# Designing a nanobody against ClpS

The target is the bacterial ATP-dependent Clp protease adapter protein ClpS: MSDRKLSTREDADVLLEEELKEPRRFRVLLHNDDYTSMDFVVAVLIDIFRKSREQAMSIMLSVHEKGIGVCGVYTAEVAETKVAMVHARARAEGFPLRCSMEEV

The starting nanobody, numbered sequentially along its chain, is: DVQLVESGGGLVQAGGSLRLSCAASGFFDDKDFLYWGRQAPGKGREWVSGIFSRTDMTYYADSVKGRFTISRDNAKNTLYLQMNNLKPEDTALYYCARARWGSPNNKYWGQGTQVTVSS

The two are predicted to dock like this:
């Protein structure tokens, strides 16, 4: 499919729009609340979002100071998975932590 | 209501050491994140080191890791920052803070204590 009729065209506009177009990108956000412990937020950032310890601390403090923190930018499917993982883990610990995604 | 008073700053030569103290007028509880931040002239605030009251786990910014040590004394309601091998880049106003996720920015910062590292 991909190599058959698209490889010979003037690239930007024809090469199967799927292969030349950047995937839609989404930033994943954590939201401030009154009940989730800060150490849990740091653990989520390290474990789910693969942040370094320094990055996780900076994002956690951003949520505290600004009400939201950006956890990363991903494709739709990955972002949705990350959001679901955060909610599942938070609810298992009894925390109301809210995670969302928005297109960049 | 918690008031925080920083002390221990001063002028020191590069390679020297200082120990900062942060005395609290109230009690910290298990939900508190206690930390040191700093602000150099013309720059934004940056966090330096923190400790979670619930777990006693400590965290350090990469720029100070291995040189600074955070600790606390619960009996005295005091947070410490031991700063070794100081560099001119460490020159800043150092302040301690208490943060709880879910709380808006609190006015738990003191006036700060100036650290000036001469080369």
């Amino acid at each position: 499919m991909s190599d058959r009729k698209l490889s010979t065209r003037e690239d930007a506009d024809v090469l199967l729009e799927e292969e030349l177009k950047e995937p839609r990108r989404f930033r994943v956000l954590l939201h401030n609340d009154d009940y989730t412990s800060m150490d849990f937020v740091v653990a989520v950032l390290i474990d789910i979002f693969r942040k370094s310890r320094e990055q996780a601390m900076s994002i956690m403090l951003s949520v505290h100071e600004k009400g939201i923190g950006v956890c990363g930018v991903y494709t739709a499917e990955v972002a949705e998975t990350k959001v679901a993982m955060v909610h599942a883990r938070a609810r298992a610990e009894g925390f109301p932590l809210r995670c969302s995604m928005e297109e960049v | 209501d918690v008031q925080l008073v920083e002390s221990g700053g001063g002028l020191v030569q590069a390679g020297g050491s200082l120990r900062l103290s942060c005395a609290a007028s109230g009690f910290f509880d298990d939900k508190d994140f206690l930390y040191w931040g700093r602000q150099a002239p013309g720059k934004g605030r940056e966090w330096v080191s923190g400790i979670f009251s619930r777990t006693d786990m400590t965290y350090y910014a990469d720029s100070v890791k291995g040189r600074f040590t955070i600790s606390r004394d619960n009996a005295k309601n005091t947070l410490y920052l031991q700063m070794n091998n100081l560099k001119p880049e460490d020159t800043a106003l150092y302040y301690c803070a208490r943060a709880r996720w879910g709380s808006p920015n609190n006015k738990y910062w003191g006036q700060g204590t100036q650290v000036t590292v001469s080369s």

Every structure and every shift in binding described here is a computed prediction, with no measurement behind it.

Mutant 1. The nanobody changes from A to K at position 99, in CDR3, where the alanine rests against ClpS M38 and H64. This is predicted to impair binding severely, so the starting design remains the current lead. No reliable bound structure emerges, probably because a long, charged side chain fits poorly beside the target's greasy methionine.

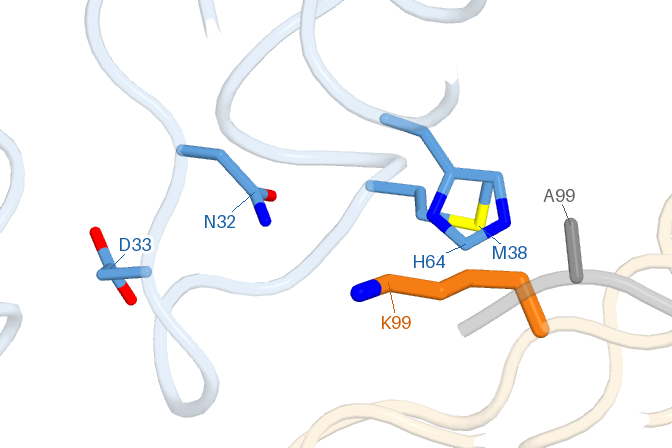
A to K at position 99 near ClpS M38 and H64, with the old side chain gray, the new one orange and target residues blue. These views use one predicted model apiece and draw its polar contacts as dashes; the text counts only contacts that most of the models share.

Mutant 2. Two changes come together: M to I at position 57 in CDR2, and W to N at position 101 in CDR3. The methionine only grazes ClpS R53, while the tryptophan hydrogen-bonds to ClpS N32 and lies against N32, T36, M38, V41, V63 and L97. The pair is expected to enhance affinity and becomes the current lead. Nanobody I57 still just brushes the target, N101 hydrogen-bonds to the ClpS T36 backbone, and the neighboring G102 and S103 lose their hydrogen bonds. A small polar residue may suit this target loop, though neither change is tested alone.

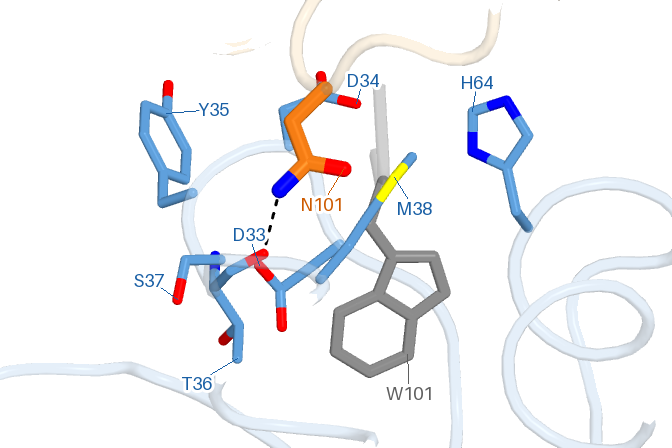
W to N at position 101, beside ClpS D33 through M38 and H64.

Mutant 3. The change is R to Q at position 54, a CDR2 arginine that forms a salt bridge with ClpS D39. The calculation disfavors it, and the lead stands. Glutamine finds no lasting partner, and nanobody Y59 loses touch with ClpS V42. The missing charge pair is the likely cost.

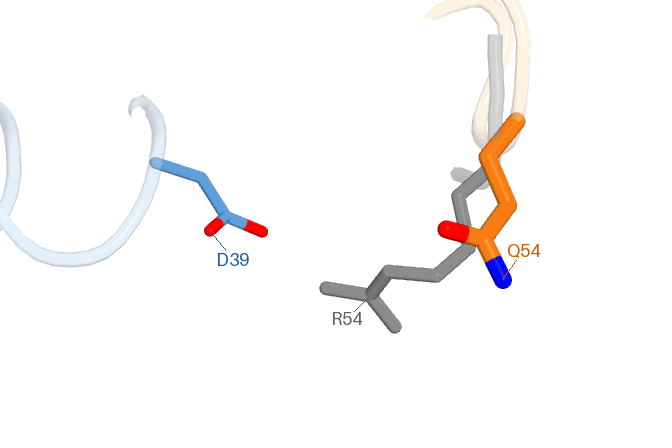
R to Q at position 54, with ClpS D39.

Mutant 4. In CDR1, Y to R at position 35 replaces a tyrosine that leans on ClpS L61 and hydrogen-bonds to E65. Affinity is expected to fall sharply, and the change is dropped. The model cannot place this mutant on the target with confidence. Arginine could in principle pair with the glutamate, but it is probably a poor substitute for a flat ring against leucine.

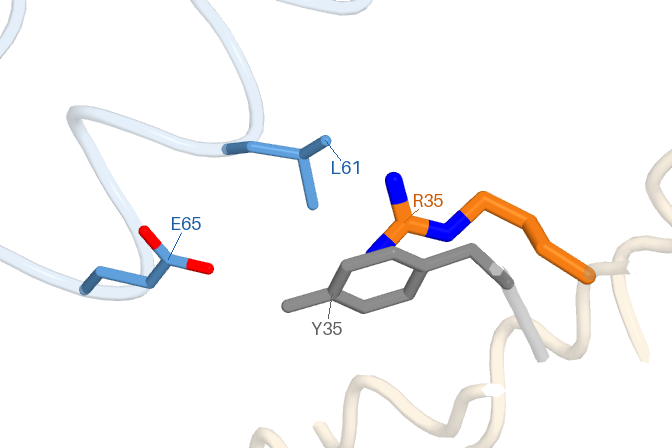
Y to R at position 35, with ClpS L61 and E65.

Mutant 5. Next is N to Y at position 101, where the asparagine hydrogen-bonds to the ClpS T36 backbone. The change is predicted to be deleterious, so asparagine stays. Tyrosine spreads along ClpS D34, Y35, T36 and S37 and bonds to the backbone of the last two. These added contacts do not explain the loss.

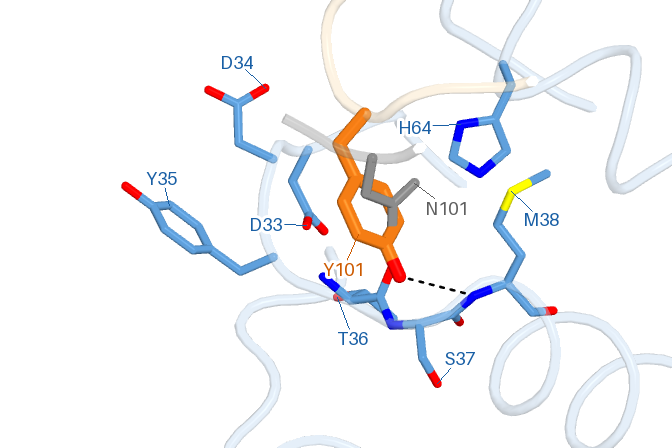
N to Y at position 101, alongside ClpS D33 through M38 and H64.

Mutant 6. F to N at position 33, in CDR1, is paired with A to Q at position 99. The phenylalanine covers ClpS M57, M60 and L61, and the alanine meets ClpS M38 and H64. The pair is expected to hurt badly and is discarded. No trustworthy complex is obtained. Both changes put polar amides against a largely nonpolar surface, a plausible penalty that cannot be divided between them.

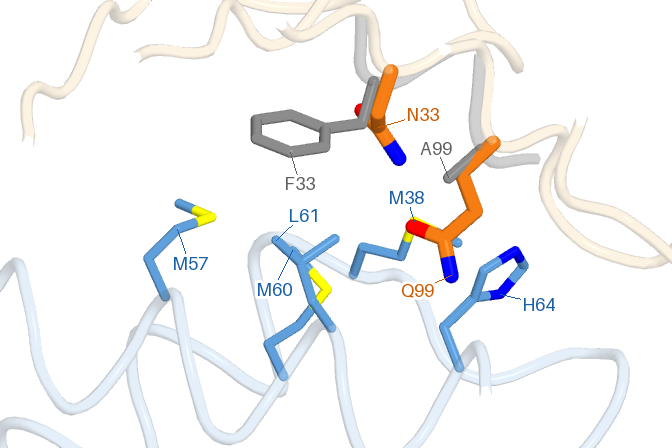
F to N at position 33 and A to Q at position 99, overlaid on the earlier design's pose with ClpS M38, M57, M60, L61 and H64.

Mutant 7. This mutant combines F to A at position 33 with F to L at position 52, in CDR2. The first ring contacts ClpS M57, M60 and L61, and the second contacts ClpS M38, D39 and V42's helical neighbor M57. Together the changes are predicted to impair binding, and neither is kept. A33 reaches only ClpS M38, while L52 meets ClpS D39 and V42. Nanobody K31, R54 and G102 pick up contacts, but these apparently cannot replace two rings on a methionine-rich patch.

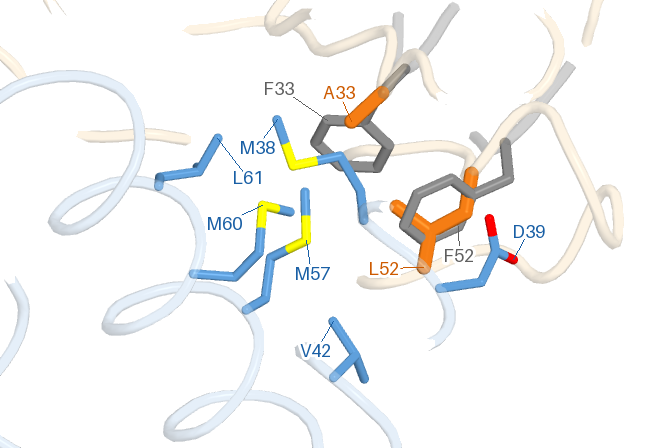
F to A at position 33 and F to L at position 52, with ClpS M38, D39, V42, M57, M60 and L61.

Mutant 8. F to D at position 33 now accompanies F to L at position 52, taking the same two rings off the target's methionines. The calculation strongly disfavors this version, leaving the lead unchanged. It yields no dependable binding geometry. Only position 33 differs from mutant 7, which suggests that burying a charge there costs more than shrinking the side chain.

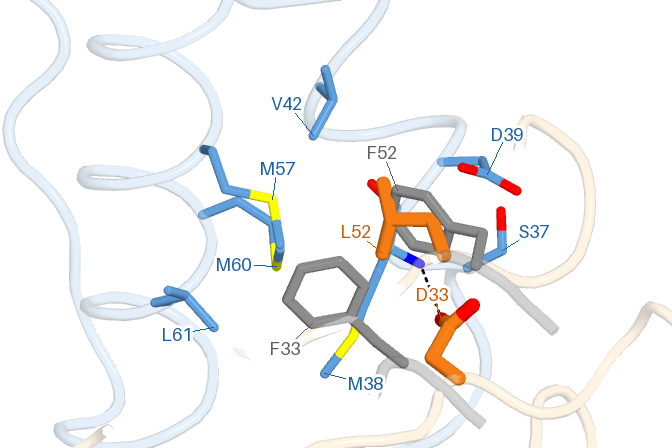
F to D at position 33 and F to L at position 52, near ClpS M38, D39, M57, M60 and L61.

Mutant 9. In CDR3, N to R at position 106 replaces an asparagine that touches and hydrogen-bonds to ClpS H64. This is predicted to improve binding, and the mutant becomes the current lead. The arginine holds no consistent contact with the target, so contacts do not account for the gain. Longer-range attraction to acidic ClpS residues is one possibility.

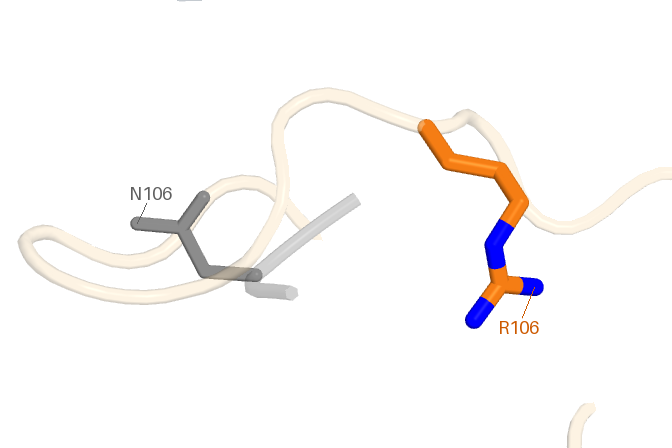
N to R at position 106, with the old binder overlaid on the new pose and no target residue near enough to draw.

Mutant 10. F to L at position 52 is made alone, removing a ring that sits against ClpS M38 and D39 in the current lead. It is expected to reduce affinity greatly, and phenylalanine is retained. Leucine only skims ClpS D39. Nanobody Y59 also loses ClpS V42, while nanobody W47 gains packing against ClpS S58. The broad aromatic face probably fills this site in a way that branched leucine cannot.

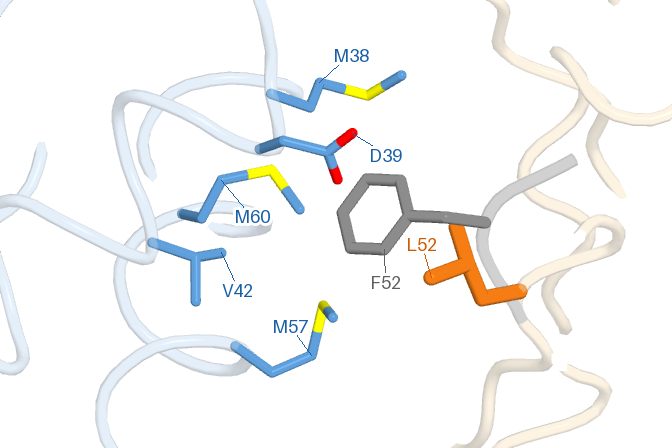
F to L at position 52, with ClpS M38, D39, V42, M57 and M60.

Mutant 11. R to Q at position 54 is combined with N to F at position 101. The arginine pairs with ClpS D39, and the asparagine touches ClpS D34 and bonds to the T36 backbone. The combination is predicted to be strongly deleterious and is set aside. F101 nestles among ClpS N32, T36, M38, V41, M60, V63 and H64, and its neighbors gain backbone hydrogen bonds. However, nanobody F33 loses ClpS M38, and two salt bridges vanish: position 54 to ClpS D39, and nanobody K107 to ClpS E65. Those losses may outweigh the new packing.

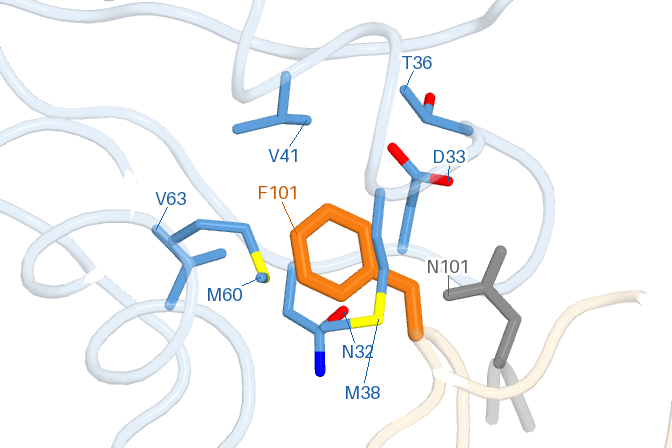
N to F at position 101, among ClpS N32, D33, T36, M38, V41, M60 and V63.

Mutant 12. Here F to L at position 52 joins N to F at position 101. The old phenylalanine contacts ClpS M38 and D39, and the asparagine contacts ClpS D34 and T36. The pair is expected to hurt, so the lead holds. L52 keeps only ClpS M38, F101 reaches a site including ClpS V41, M60, V63 and L97, and nanobody Y35 loses its hydrogen bond to ClpS E65. The setback is smaller than in mutant 10, so F101 may partly compensate for the missing ring at 52.

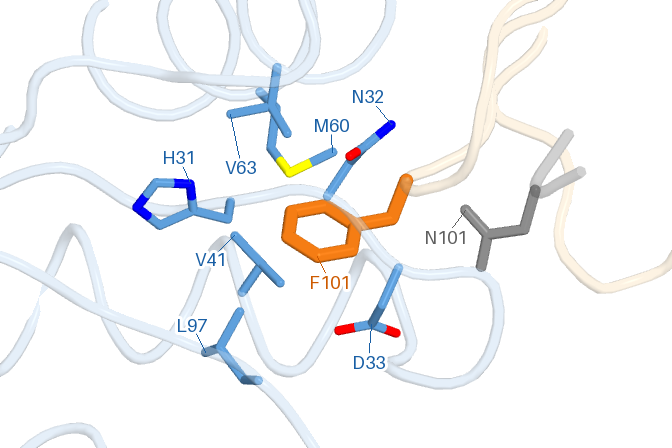
N to F at position 101, with the old binder overlaid on the new pose near ClpS H31 through D33, V41, M60, V63 and L97.

Mutant 13. R to Q at position 54 comes with A to L at position 99. The arginine bridges to ClpS D39, and the alanine lies against ClpS M38 and H64. The calculation favors this mutant, which becomes the current lead with both changes. Q54 has no stable partner, while L99 meets the same two residues as alanine did. Since the glutamine alone is disfavored in an earlier lead, leucine probably supplies the gain by filling the space with more nonpolar surface.

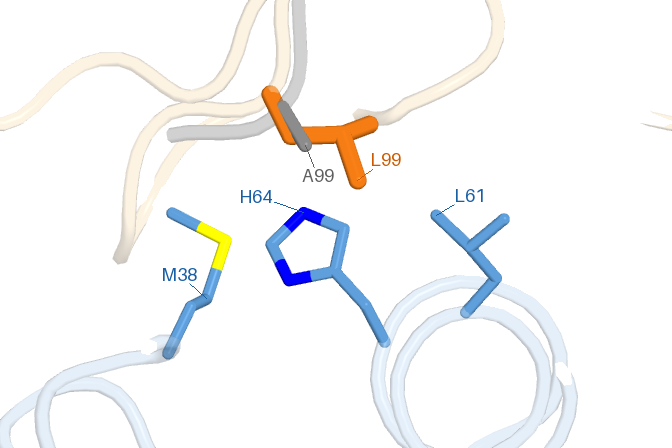
A to L at position 99, with ClpS M38, L61 and H64.

Mutant 14. Both changes fall in CDR3: N to F at position 101 and K to D at position 107. The asparagine contacts ClpS D34 and T36, and the lysine now has no regular partner. They are predicted to impair binding and are not carried forward. F101 lies along ClpS D34 through S37, and D107 hydrogen-bonds to ClpS H64. Nanobody F52 and G102 gain contacts, but its F33 and Y35 both lose ClpS L61, which may matter more.

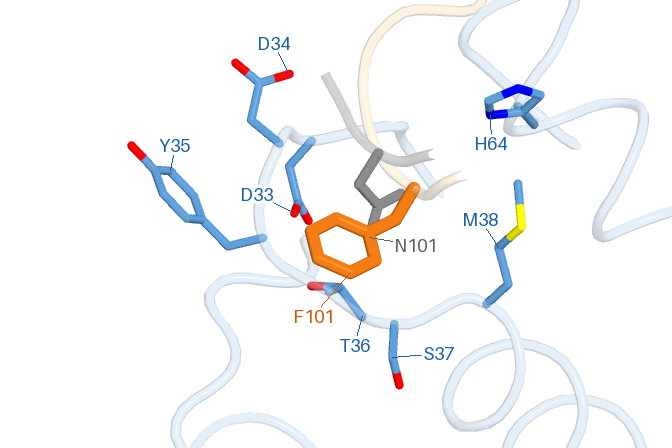
N to F at position 101, beside ClpS D33 through M38 and H64.

Mutant 15. S to A at position 53, in CDR2, is paired with N to F at position 101. The serine makes no persistent target contact, while the asparagine holds ClpS D34 and T36. A large drop in affinity is expected, and the lead is kept. A53 also lacks a partner, and F101 rests on ClpS Y35, T36 and S37 without the backbone hydrogen bond. Losing that bond may contribute, but the contacts leave the size of the drop unexplained.

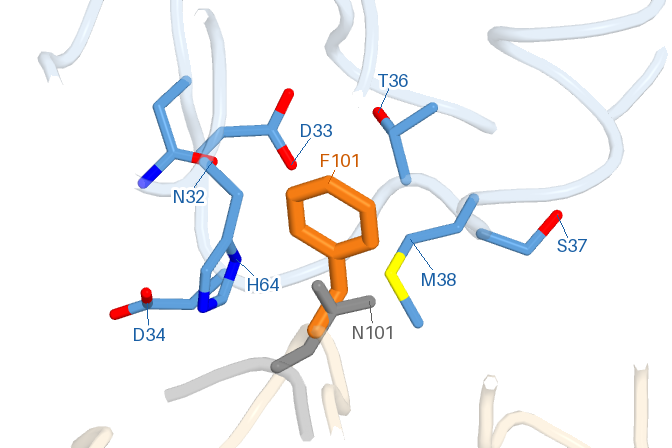
N to F at position 101, near ClpS N32 through D34, T36 through M38 and H64.

Mutant 16. N to F at position 101 is combined with N to K at position 105, also in CDR3. The first asparagine engages ClpS D34 and T36, and the second has no settled contact. This is strongly disfavored by the calculation and is not adopted. F101 runs along ClpS D34 through S37, K105 finds no partner, and nanobody S103 gains a backbone hydrogen bond to ClpS H64. The lost bond to ClpS T36 may again matter, but the two changes cannot be separated.

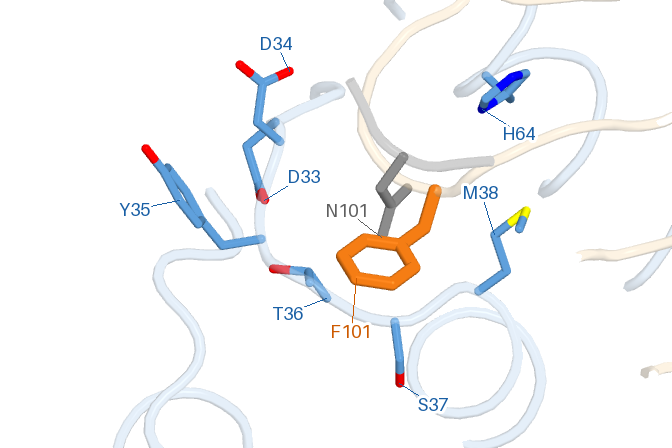
N to F at position 101, with ClpS D33 through M38 and H64.

The best design overall is mutant 13, which is predicted to bind far better than the start. It carries R to Q at position 54, M to I at 57, A to L at 99, W to N at 101 and N to R at 106.

Its sequence is: DVQLVESGGGLVQAGGSLRLSCAASGFFDDKDFLYWGRQAPGKGREWVSGIFSQTDITYYADSVKGRFTISRDNAKNTLYLQMNNLKPEDTALYYCARLRNGSPNRKYWGQGTQVTVSS

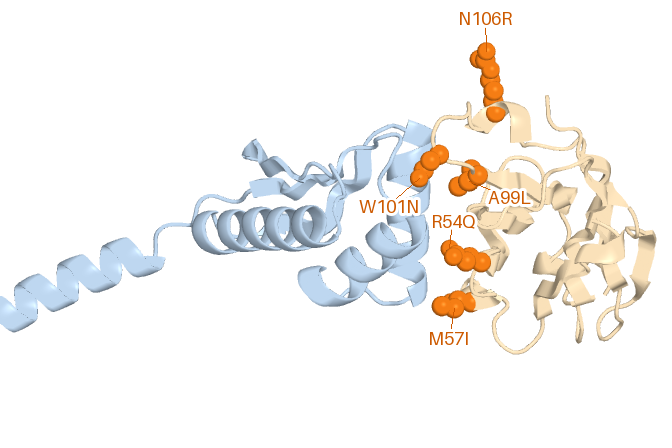
The whole final complex, with ClpS pale blue, the nanobody pale orange and side chains that differ from the start as orange spheres.

The predictions favor a binder that covers the helical patch of ClpS M38, M57, M60 and L61 with aromatic and nonpolar side chains. On the nanobody, that means phenylalanine at 33 and 52, leucine at 99, and a tyrosine at 35 that also hydrogen-bonds to ClpS E65. Nanobody W47 and Y59 extend this surface, and T58 and D62 add hydrogen bonds, though none of these four is varied.

Around that core, the calculation prefers a small polar asparagine at 101, bonded to the ClpS T36 backbone, and arginine at 106 for reasons the contacts do not reveal. A salt bridge from position 54 to ClpS D39 is expected to help, although it can be given up when leucine arrives at 99. The predictions argue against charged or amide side chains at 33 and 99, arginine at 35 and leucine at 52. They also give no reason to put a ring at 101 in the lead, however many contacts it appears to add.